# Designing a minibinder against Shewanella CpdA

The target is the 3',5'-cyclic adenosine monophosphate phosphodiesterase CpdA from Shewanella.

Target sequence: MLKEAISYSLEEKASVRIVQVTDPHLFADPSSQLLGVNTAKSLESVLNAIKTGDFPADLMLATGDISQDYSGESYHSFVRSIAPLDLPCHYLPGNHDDPRVMSLHMQGAKIFGQRRILAGNWQIIMLDSTVRGKPGGHMSDSEIEIIKSAVADQPERHVLLVMHHNPILVKCRWLDQHCMDNGSDFIEQVAQIPQVKGLLWGHVHQELDEEHQGMHGIIHLMSTPSTCIQFKPLSSYFALDALQPGYRQLELKSDGSMITNVHRVLGDKFFPDRNARGY

Starting binder sequence: VEEMYENLREVSGLDEFESKREVVKILKEFFEFYYLAFGGDLKEAIEVLILFFKDLPDSEEVVERLEEALERAEEDPEEAAEEVMRILNEALQ

Backbone model:
């Protein structure tokens, strides 16, 4: 039951600095668009913002929906796109990814599908919330056992739990049908684990930063914008948001606290405007 | 439905496209993403498509077929969705 871990040689008192990208929805053909947005170009703009920024990341998390068309080439495109950052990248599947197909094609010297990451005073646990053939998610008993065994193996470390599906409702009726269907129960279970300090996900194409008051203190609840298209918050119907693509920075401090910010590409160049604005 | 139609027009830039082919490509992406991938409401998806095609040239037959698919959506959603995809693929040719 104890999963293999990837360990990083950081000092225990050092912060762990993470960038998260999510929901890039790439195609085999890099000229392809999703609802008017070239997803490959949009991803490259986000990656360039990461590369030119002042945040000295130790690793990257890719939190699912890497592929839009289920192609091996879309995964190869992702791997090629992130290579210039020279960061280890840890991935998990989203509802648009088949875990087997993803593991076959997400290949590279710094591409890791392992479920556990040990860095500084932290353990990051990459969870599979996918349900075959469904857009919604579920946190299975076997995933819960992965968490419990990982915590037992490393009881001194603070824990960040990472998944694709949102364990809380985002109050978008159309989207909430596809949340983690046992999210409330999942949160209550992991809140009993004193090491758990945060939950991080993708799927909702929205920025969210909330806190859960657990019996052992605050658990941070975090979602991150897509690198391509965004969903309008609090909408009862399907609606896109005109916000720029983005990514999340996390600084995980040795005492179990964290600082996190969402960053977005400047301008409006990934809004579908053929007459180009946003110089 | 009307709200979804208007949002998609505005944010995806659909009313800025000059060709029927480009509009239909976006509509296919919408159906594939909203209904097929995310499990959105099939009837609402078809209704949005009908609104768009009513504004496109030479689309009367497409609208009729979409309306027939809409009528069958509740009783046979899988067949209705397959017909919508056939319509969209044919319109791209």
């Amino acid at each position: 039951m104890l999963k293999e871990a990837i360990s990083y040689s950081l000092e225990e008192k050092a912060s762990v600095r993470i960038v998260q990208v999510t929901d890039p929805h790439l195609f085999a053909d890099p000229s392809s668009q999703l609802l008017g947005v070239n997803t490959a170009k949009s991803l490259e703009s986000v990656l360039n913002a990461i590369k030119t920024g002042d945040f000295p990341a130790d690793l990257m998390l890719a939190t699912g929906d890497i592929s839009q068309d289920y192609s091996g080439e879309s995964y190869h495109s992702f791997v090629r796109s992130i290579a210039p950052l020279d960061l280890p990248c840890h991935y998990l599947p989203g509802n648009h990814d088949d875990p087997r197909v993803m593991s076959l094609h997400m290949q590279g010297a710094k591409i890791f599908g392992q479920r556990r990451i040990l860095a500084g005073n932290w353990q990051i646990i990459m969870l599979d919330s996918t349900v075959r053939g469904k857009p919604g998610g579920h946190m299975s008993d076997s995933e819960i056992e992965i968490i419990k065994s990982a915590v037992a193996d490393q009881p001194e470390r603070h824990v960040l739990l990472v998944m694709h599906h949102n364990p809380i409702l985002v109050k978008c009726r159309w989207l909430d049908q596809h949340c983690m269907d046992n999210g409330s129960d999942f949160i209550e279970q992991v809140a009993q684990i004193p090491q758990v300090k945060g939950l991080l996900w993708g799927h909702v194409h929205q920025e969210l930063d909330e806190e859960h008051q657990g019996m052992h203190g605050i658990i941070h609840l975090m979602s991150t914008p897509s690198t391509c298209i965004q969903f309008k918050p609090l909408s009862s119907y399907f609606a896109l948001d005109a916000l720029q693509p983005g990514y999340r920075q996390l600084e995980l401090k040795s005492d179990g606290s964290m600082i996190t910010n969402v960053h977005r590409v400047l301008g409006d160049k990934f809004f579908p405007d053929r007459n180009a604005r946003g110089y | 439905v009307e709200e979804m139609y208007e949002n998609l027009r505005e944010v995806s830039g659909l009313d800025e496209f000059e060709s029927k082919r480009e509009v239909v490509k976006i509509l296919k992406e919408f159906f594939e993403f909203y209904y097929l991938a995310f499990g959105g409401d099939l009837k609402e998806a078809i209704e949005v498509l009908i609104l768009f095609f009513k504004d496109l040239p030479d689309s009367e037959e497409v609208v009729e077929r979409l309306e027939e698919a809409l009528e069958r959506a509740e009783e046979d959603p899988e067949e209705a969705a397959e017909e919508v995809m056939r319509i969209l693929n044919e319109a791209l040719q």

All structures and effects on binding described here are computed, not measured.

## Helix 2 and the loop before it

Does the swap F33R, in the binder's helix 2, improve affinity for the target?

Result: No, predicted affinity drops sharply. Binder F33 rests against target L34, I229, F231 and F238, whereas the arginine candidate cannot be placed reliably. This nonpolar patch probably resists burying a charge. The starting design remains the current lead.

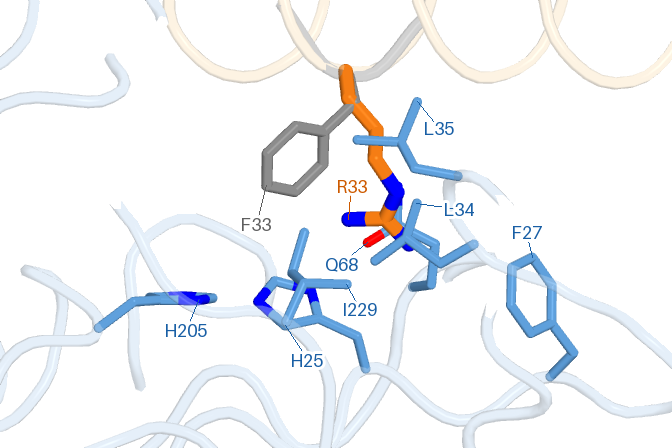
F33R is laid onto the earlier pose, with the old side chain gray, the new one orange and target residues, including L34, L35 and I229, blue. Throughout, dashed lines are the polar contacts of just the one model drawn; some don't hold up in repeat predictions, and the text doesn't count them.

After E18D, in the binder's loop, does it bind more or less avidly?

Result: Apparently neither; modelled binding looks unchanged. E18 only grazes target R274, and the shorter aspartate has no lasting contact, so there seems little to lose. The swap is not kept.

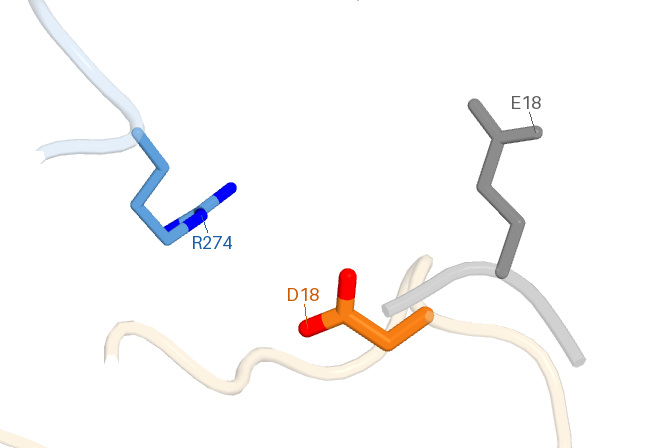
E18D is shown beside target R274.

E29T, in binder helix 2, would impair recognition of the target. True?

Result: Not true; predicted recognition stays about level. Like glutamate, threonine lies against target L34 and hydrogen-bonds to the L35 backbone, suggesting that the charge is dispensable. Binder I26 gains target G36, while binder Y34 loses target W174. The current lead stands.

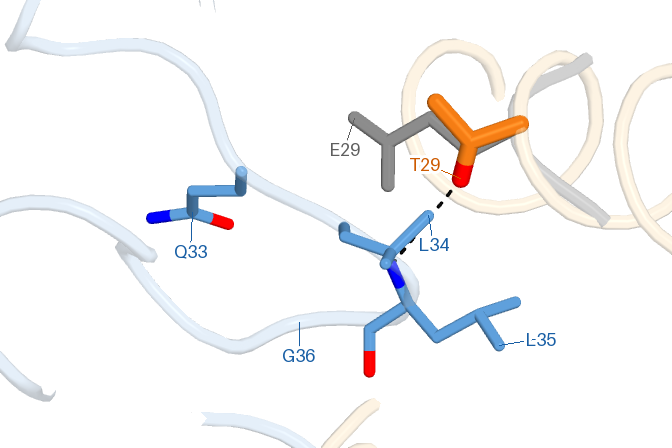
E29T is shown with target Q33, L34, L35 and G36.

Do E29S and A37S, made together in helix 2, reduce how well the binder holds on?

Result: No, the predicted hold becomes firmer. S29 keeps the hydrogen bond to the target's L35 backbone but leaves L34. Where A37 sits against target H96, S37 only brushes Q68, H96 and P135. Binder I26 gains target G36, while binder M4 and Y34 lose target F238 and W174, respectively. These contacts do not clearly explain the gain, and neither swap can be credited alone. This candidate becomes the current lead.

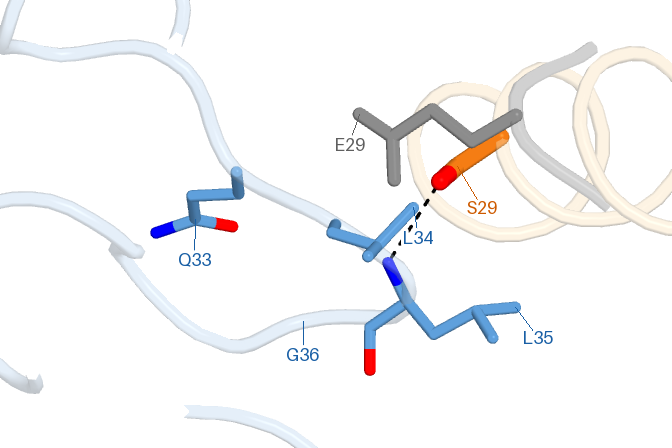
E29S is shown with target Q33, L34, L35 and G36.

Can the binder swap S29F improve affinity?

Result: No, computed affinity falls steeply. Phenylalanine lacks serine's hydroxyl for bonding to the target's L35 backbone, and no dependable bound arrangement emerges. The site seems to suit a polar group better than a bulky ring. S29 stays.

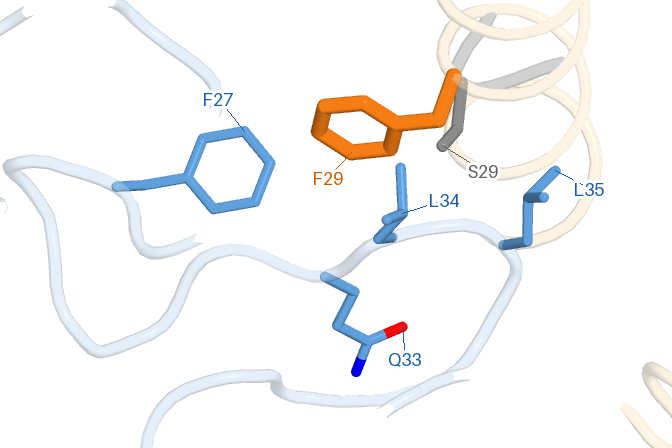
S29F is shown near target F27, Q33, L34 and L35.

With F33A in helix 2, does the binder bind more or less avidly?

Result: Far less avidly, the prediction suggests. Alanine touches target L35 but gives up the ring's contacts with L34, I229, F231 and F238, probably leaving that patch unfilled. The binder shifts: its M4 reaches target F238, its F38 trades packing against target H178 for H25, its G39 backbone hydrogen-bonds to H178, and its I26 leaves target G36. The swap is dropped.

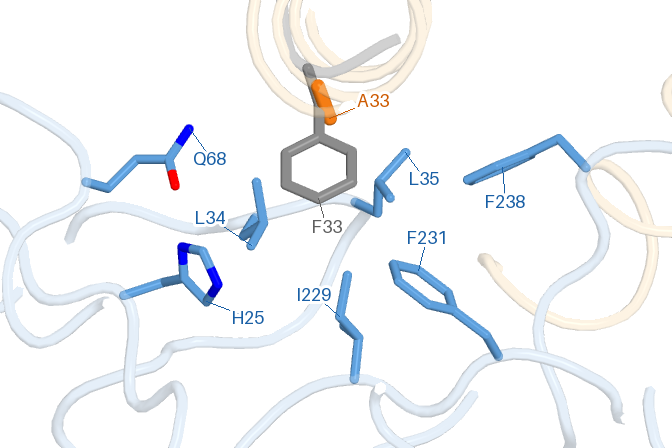
F33A is shown with target L34, L35, I229, F231 and F238.

## Both helices and the target's loops

E3D, in binder helix 1, would impair recognition. Is that so?

Result: No; recognition is predicted to hold steady. Both acidic side chains lie against target Y237, so the shorter reach appears sufficient. The current lead keeps E3.

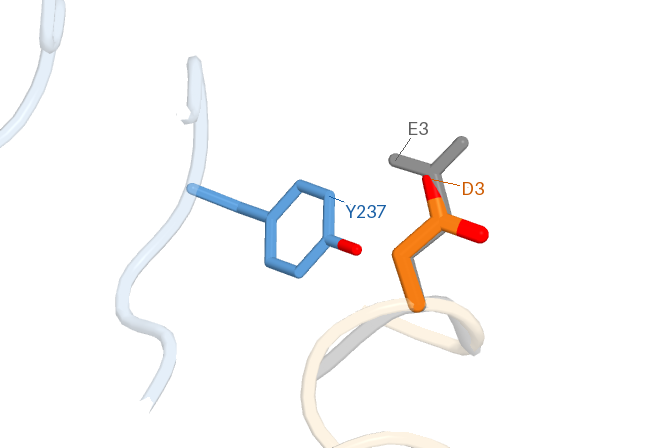
E3D is shown beside target Y237.

Does F33M loosen the binder's hold on the target?

Result: Yes, the modelled hold is reduced. Methionine contacts target L34 and L35 but misses I229, F231 and F238, which phenylalanine reaches. Binder M4 gains target F238 and binder S29 settles against target L34 and L35, without making up the difference. A flexible nonpolar chain seems only a partial substitute for the ring, and F33 stays.

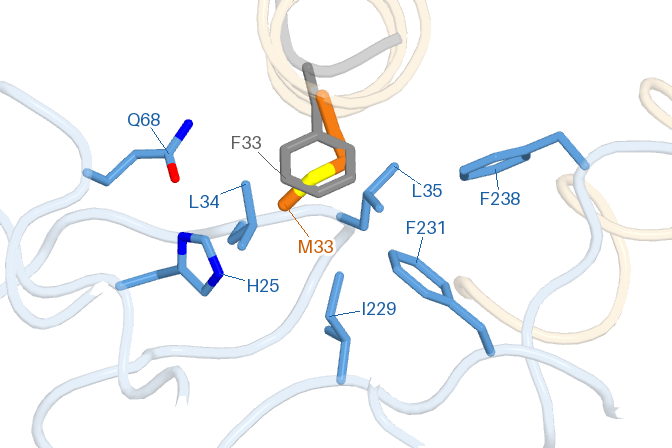
F33M is shown with target L34, L35, I229, F231 and F238.

Would E22L, early in binder helix 2, improve affinity?

Result: No, expected affinity is about the same. E22 has no persistent partner, whereas leucine meets target G278, and binder I26 picks up target P272. These additions may be too peripheral to matter. The swap is left out.

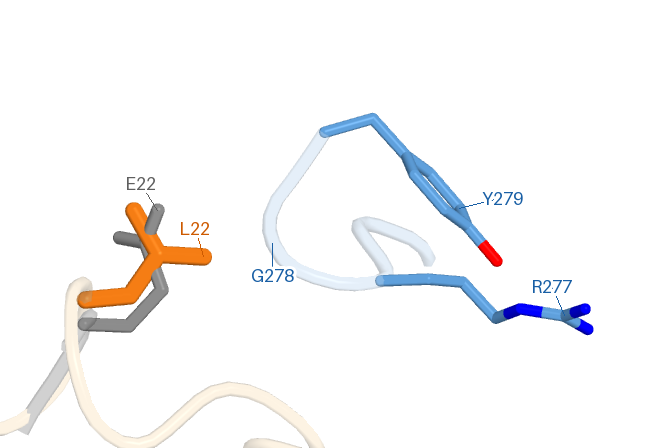
E22L is shown near target R277, G278 and Y279.

## Helix 2 beside target W174 and F238

After F38Y, is the binder's attachment stronger or weaker?

Result: Apparently neither, as modelled. F38 nestles against target W174, L175, H178 and F231. Tyrosine loses L175 and F231 but keeps the others, along with the hydrogen bond from its own backbone to H178. Some of this packing therefore seems expendable. The current lead retains F38.

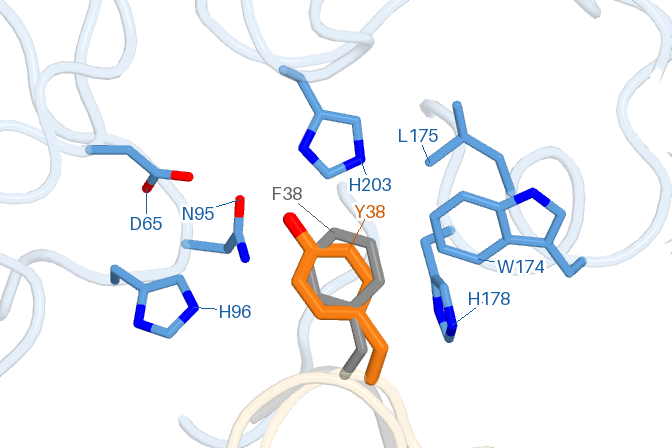
F38Y is shown with target W174, L175, H178 and H203.

The binder swap Y34R would impair recognition. True or false?

Result: True, predicted recognition suffers. Both side chains contact target F238, though binder F38 loses target W174 in this candidate. The contacts leave the cause uncertain, but an aromatic ring may suit F238 better than a flexible, charged chain does. Y34 stays.

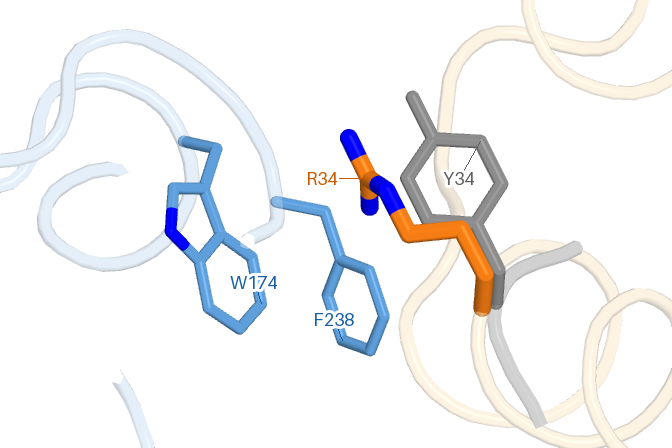
Y34R is shown with target W174 and F238.

Do F30N and F38H together weaken the binder's grip?

Result: Yes, the predicted grip is far weaker. In the current lead, F30 leans on target F238 and F38 on target W174, L175, H178 and F231. With both made more polar, the binder has no trustworthy placement. Lost nonpolar packing is a plausible cause, but the pair cannot show which swap is responsible. Neither is kept.

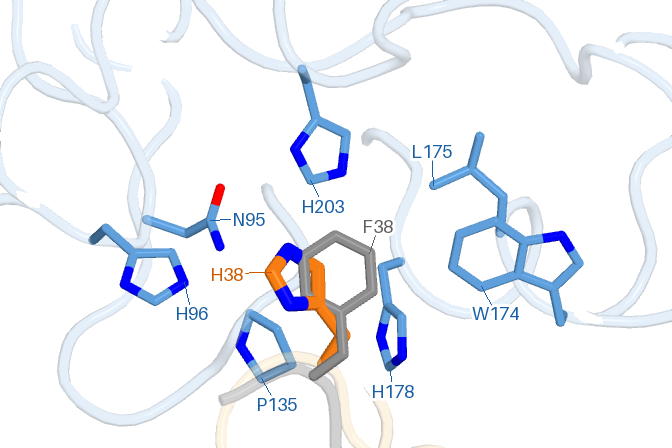
F38H is shown with target H96, W174, L175 and H178.

## The surfaces facing helices 1 and 2

Does S12F, in binder helix 1, improve affinity?

Result: Yes, predicted affinity improves. Serine merely skims target L35, L240 and P272, whereas phenylalanine presses against L35 and L240. Binder L8 gains target F238 and L240, and binder M4 moves from target Y237 to F238. The ring probably fills nonpolar space that serine leaves open. This candidate becomes the current lead.

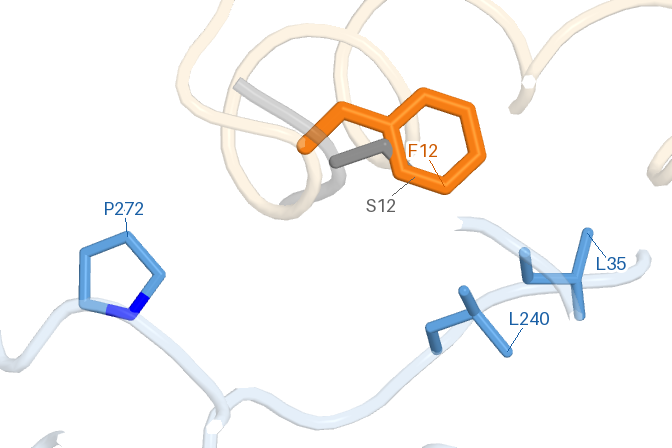
S12F is shown with target L35, L240 and P272.

Once F33H is made in helix 2, does the binder bind more or less avidly?

Result: Much less avidly, by prediction. F33 now spans target L34, L35, I229, F231 and F238, while histidine yields no convincing complex. A ring alone is apparently not enough, and histidine's polar nitrogens may be poorly satisfied here. F33 stays.

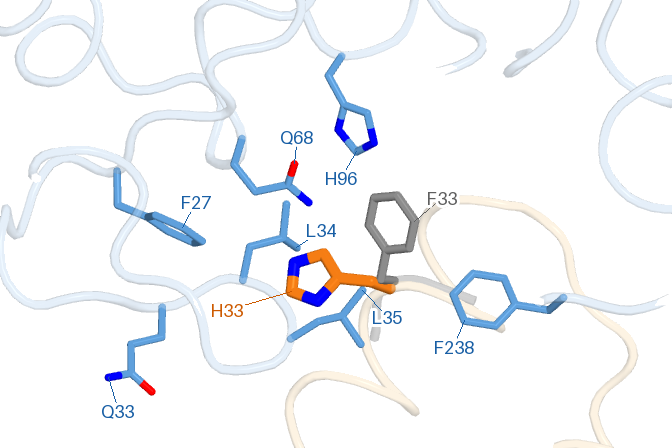
F33H is shown near target L34, L35, Q68 and F238.

F30R, in binder helix 2, would impair recognition. Does that claim hold?

Result: It does; computed recognition is severely impaired. F30 lies against target F238, and with arginine the binder's position becomes uncertain. Charge probably fits badly here, which also makes F30N a suspect in the earlier pair. The swap is rejected.

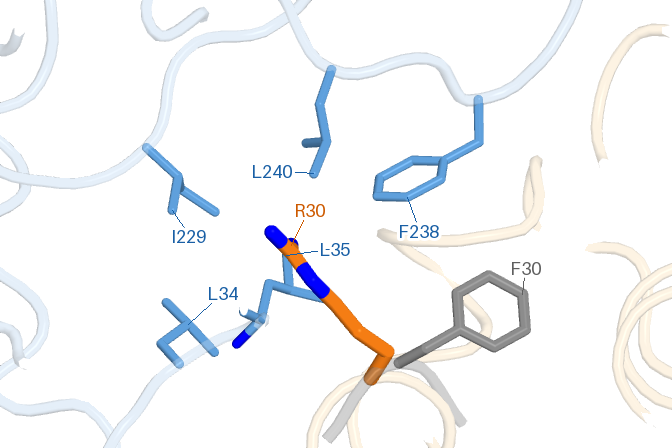
F30R is laid onto the earlier pose, among target L34, L35, I229, F238 and L240.

Does V11F, in helix 1, reduce the binder's hold?

Result: No, the modelled hold becomes firmer. Valine contacts target L240 and F271. Phenylalanine keeps both, adds target D241 and hydrogen-bonds through its backbone to target R274. The wider coverage seems to outweigh binder F12 losing target L240. The swap joins the current lead.

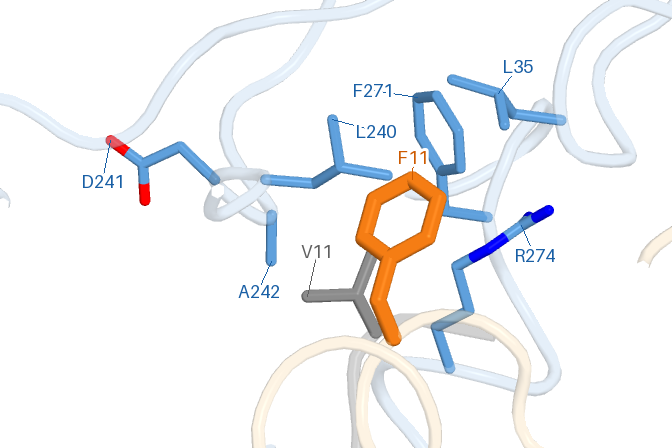
V11F is shown with target L240, D241, F271 and R274.

Is affinity improved by F38M, in binder helix 2?

Result: No, predicted affinity is roughly steady. Methionine gives up the ring's packing against target W174, L175, H178, H203 and F231 but retains the backbone hydrogen bond to H178, while binder F17 gains target P272. As with tyrosine, that bond may matter more than the exact packing. The swap is not adopted.

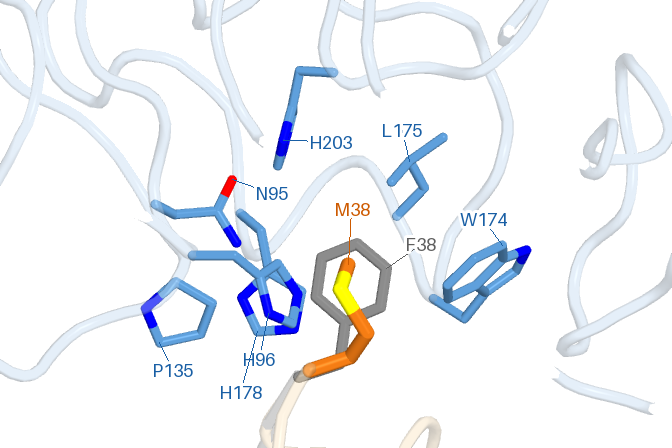
F38M is shown with target W174, L175, H178 and H203.

## The whole interface

The best design overall carries V11F, S12F, E29S and A37S. It is predicted to bind far better than the starting design, with a confidently modelled interface.

Final binder sequence: VEEMYENLREFFGLDEFESKREVVKILKSFFEFYYLSFGGDLKEAIEVLILFFKDLPDSEEVVERLEEALERAEEDPEEAAEEVMRILNEALQ

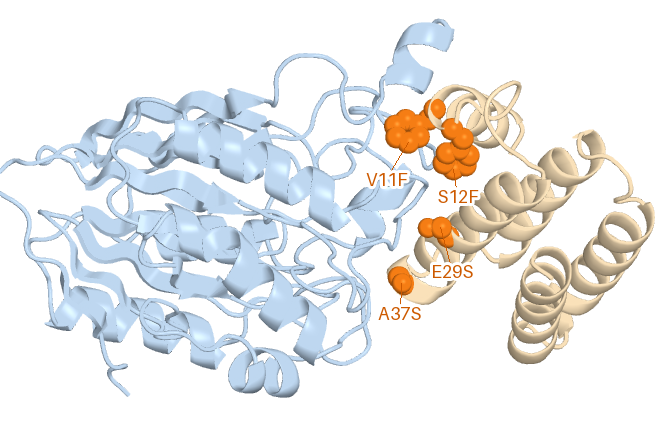
The final complex is shown with the target pale blue, the binder pale orange and side chains that differ from the start as orange spheres.

The predictions favor a binder that covers the target's nonpolar loop residues with aromatic side chains. In helix 2, they favor phenylalanine at position 33, against target L34, L35, I229, F231 and F238, with binder F30 and Y34 also meeting F238. In helix 1, they favor phenylalanine at position 11, against target L240, D241 and F271, and at position 12, against target L35.

Serines at binder positions 29 and 37 are favored as a pair. In the final model, S29 hydrogen-bonds to the target's L35 backbone and S37 to target Q68. Binder position 38 accepts phenylalanine, tyrosine or methionine, each keeping its backbone bond to target H178. The swaps tried at binder positions 3, 18 and 22 make little predicted difference.

The predictions disfavor arginine at binder positions 30, 33 or 34, a bulky ring at 29, and polar replacements at 30 and 38 together. They also disfavor trading the binder's F33 for a smaller, more flexible or more polar side chain.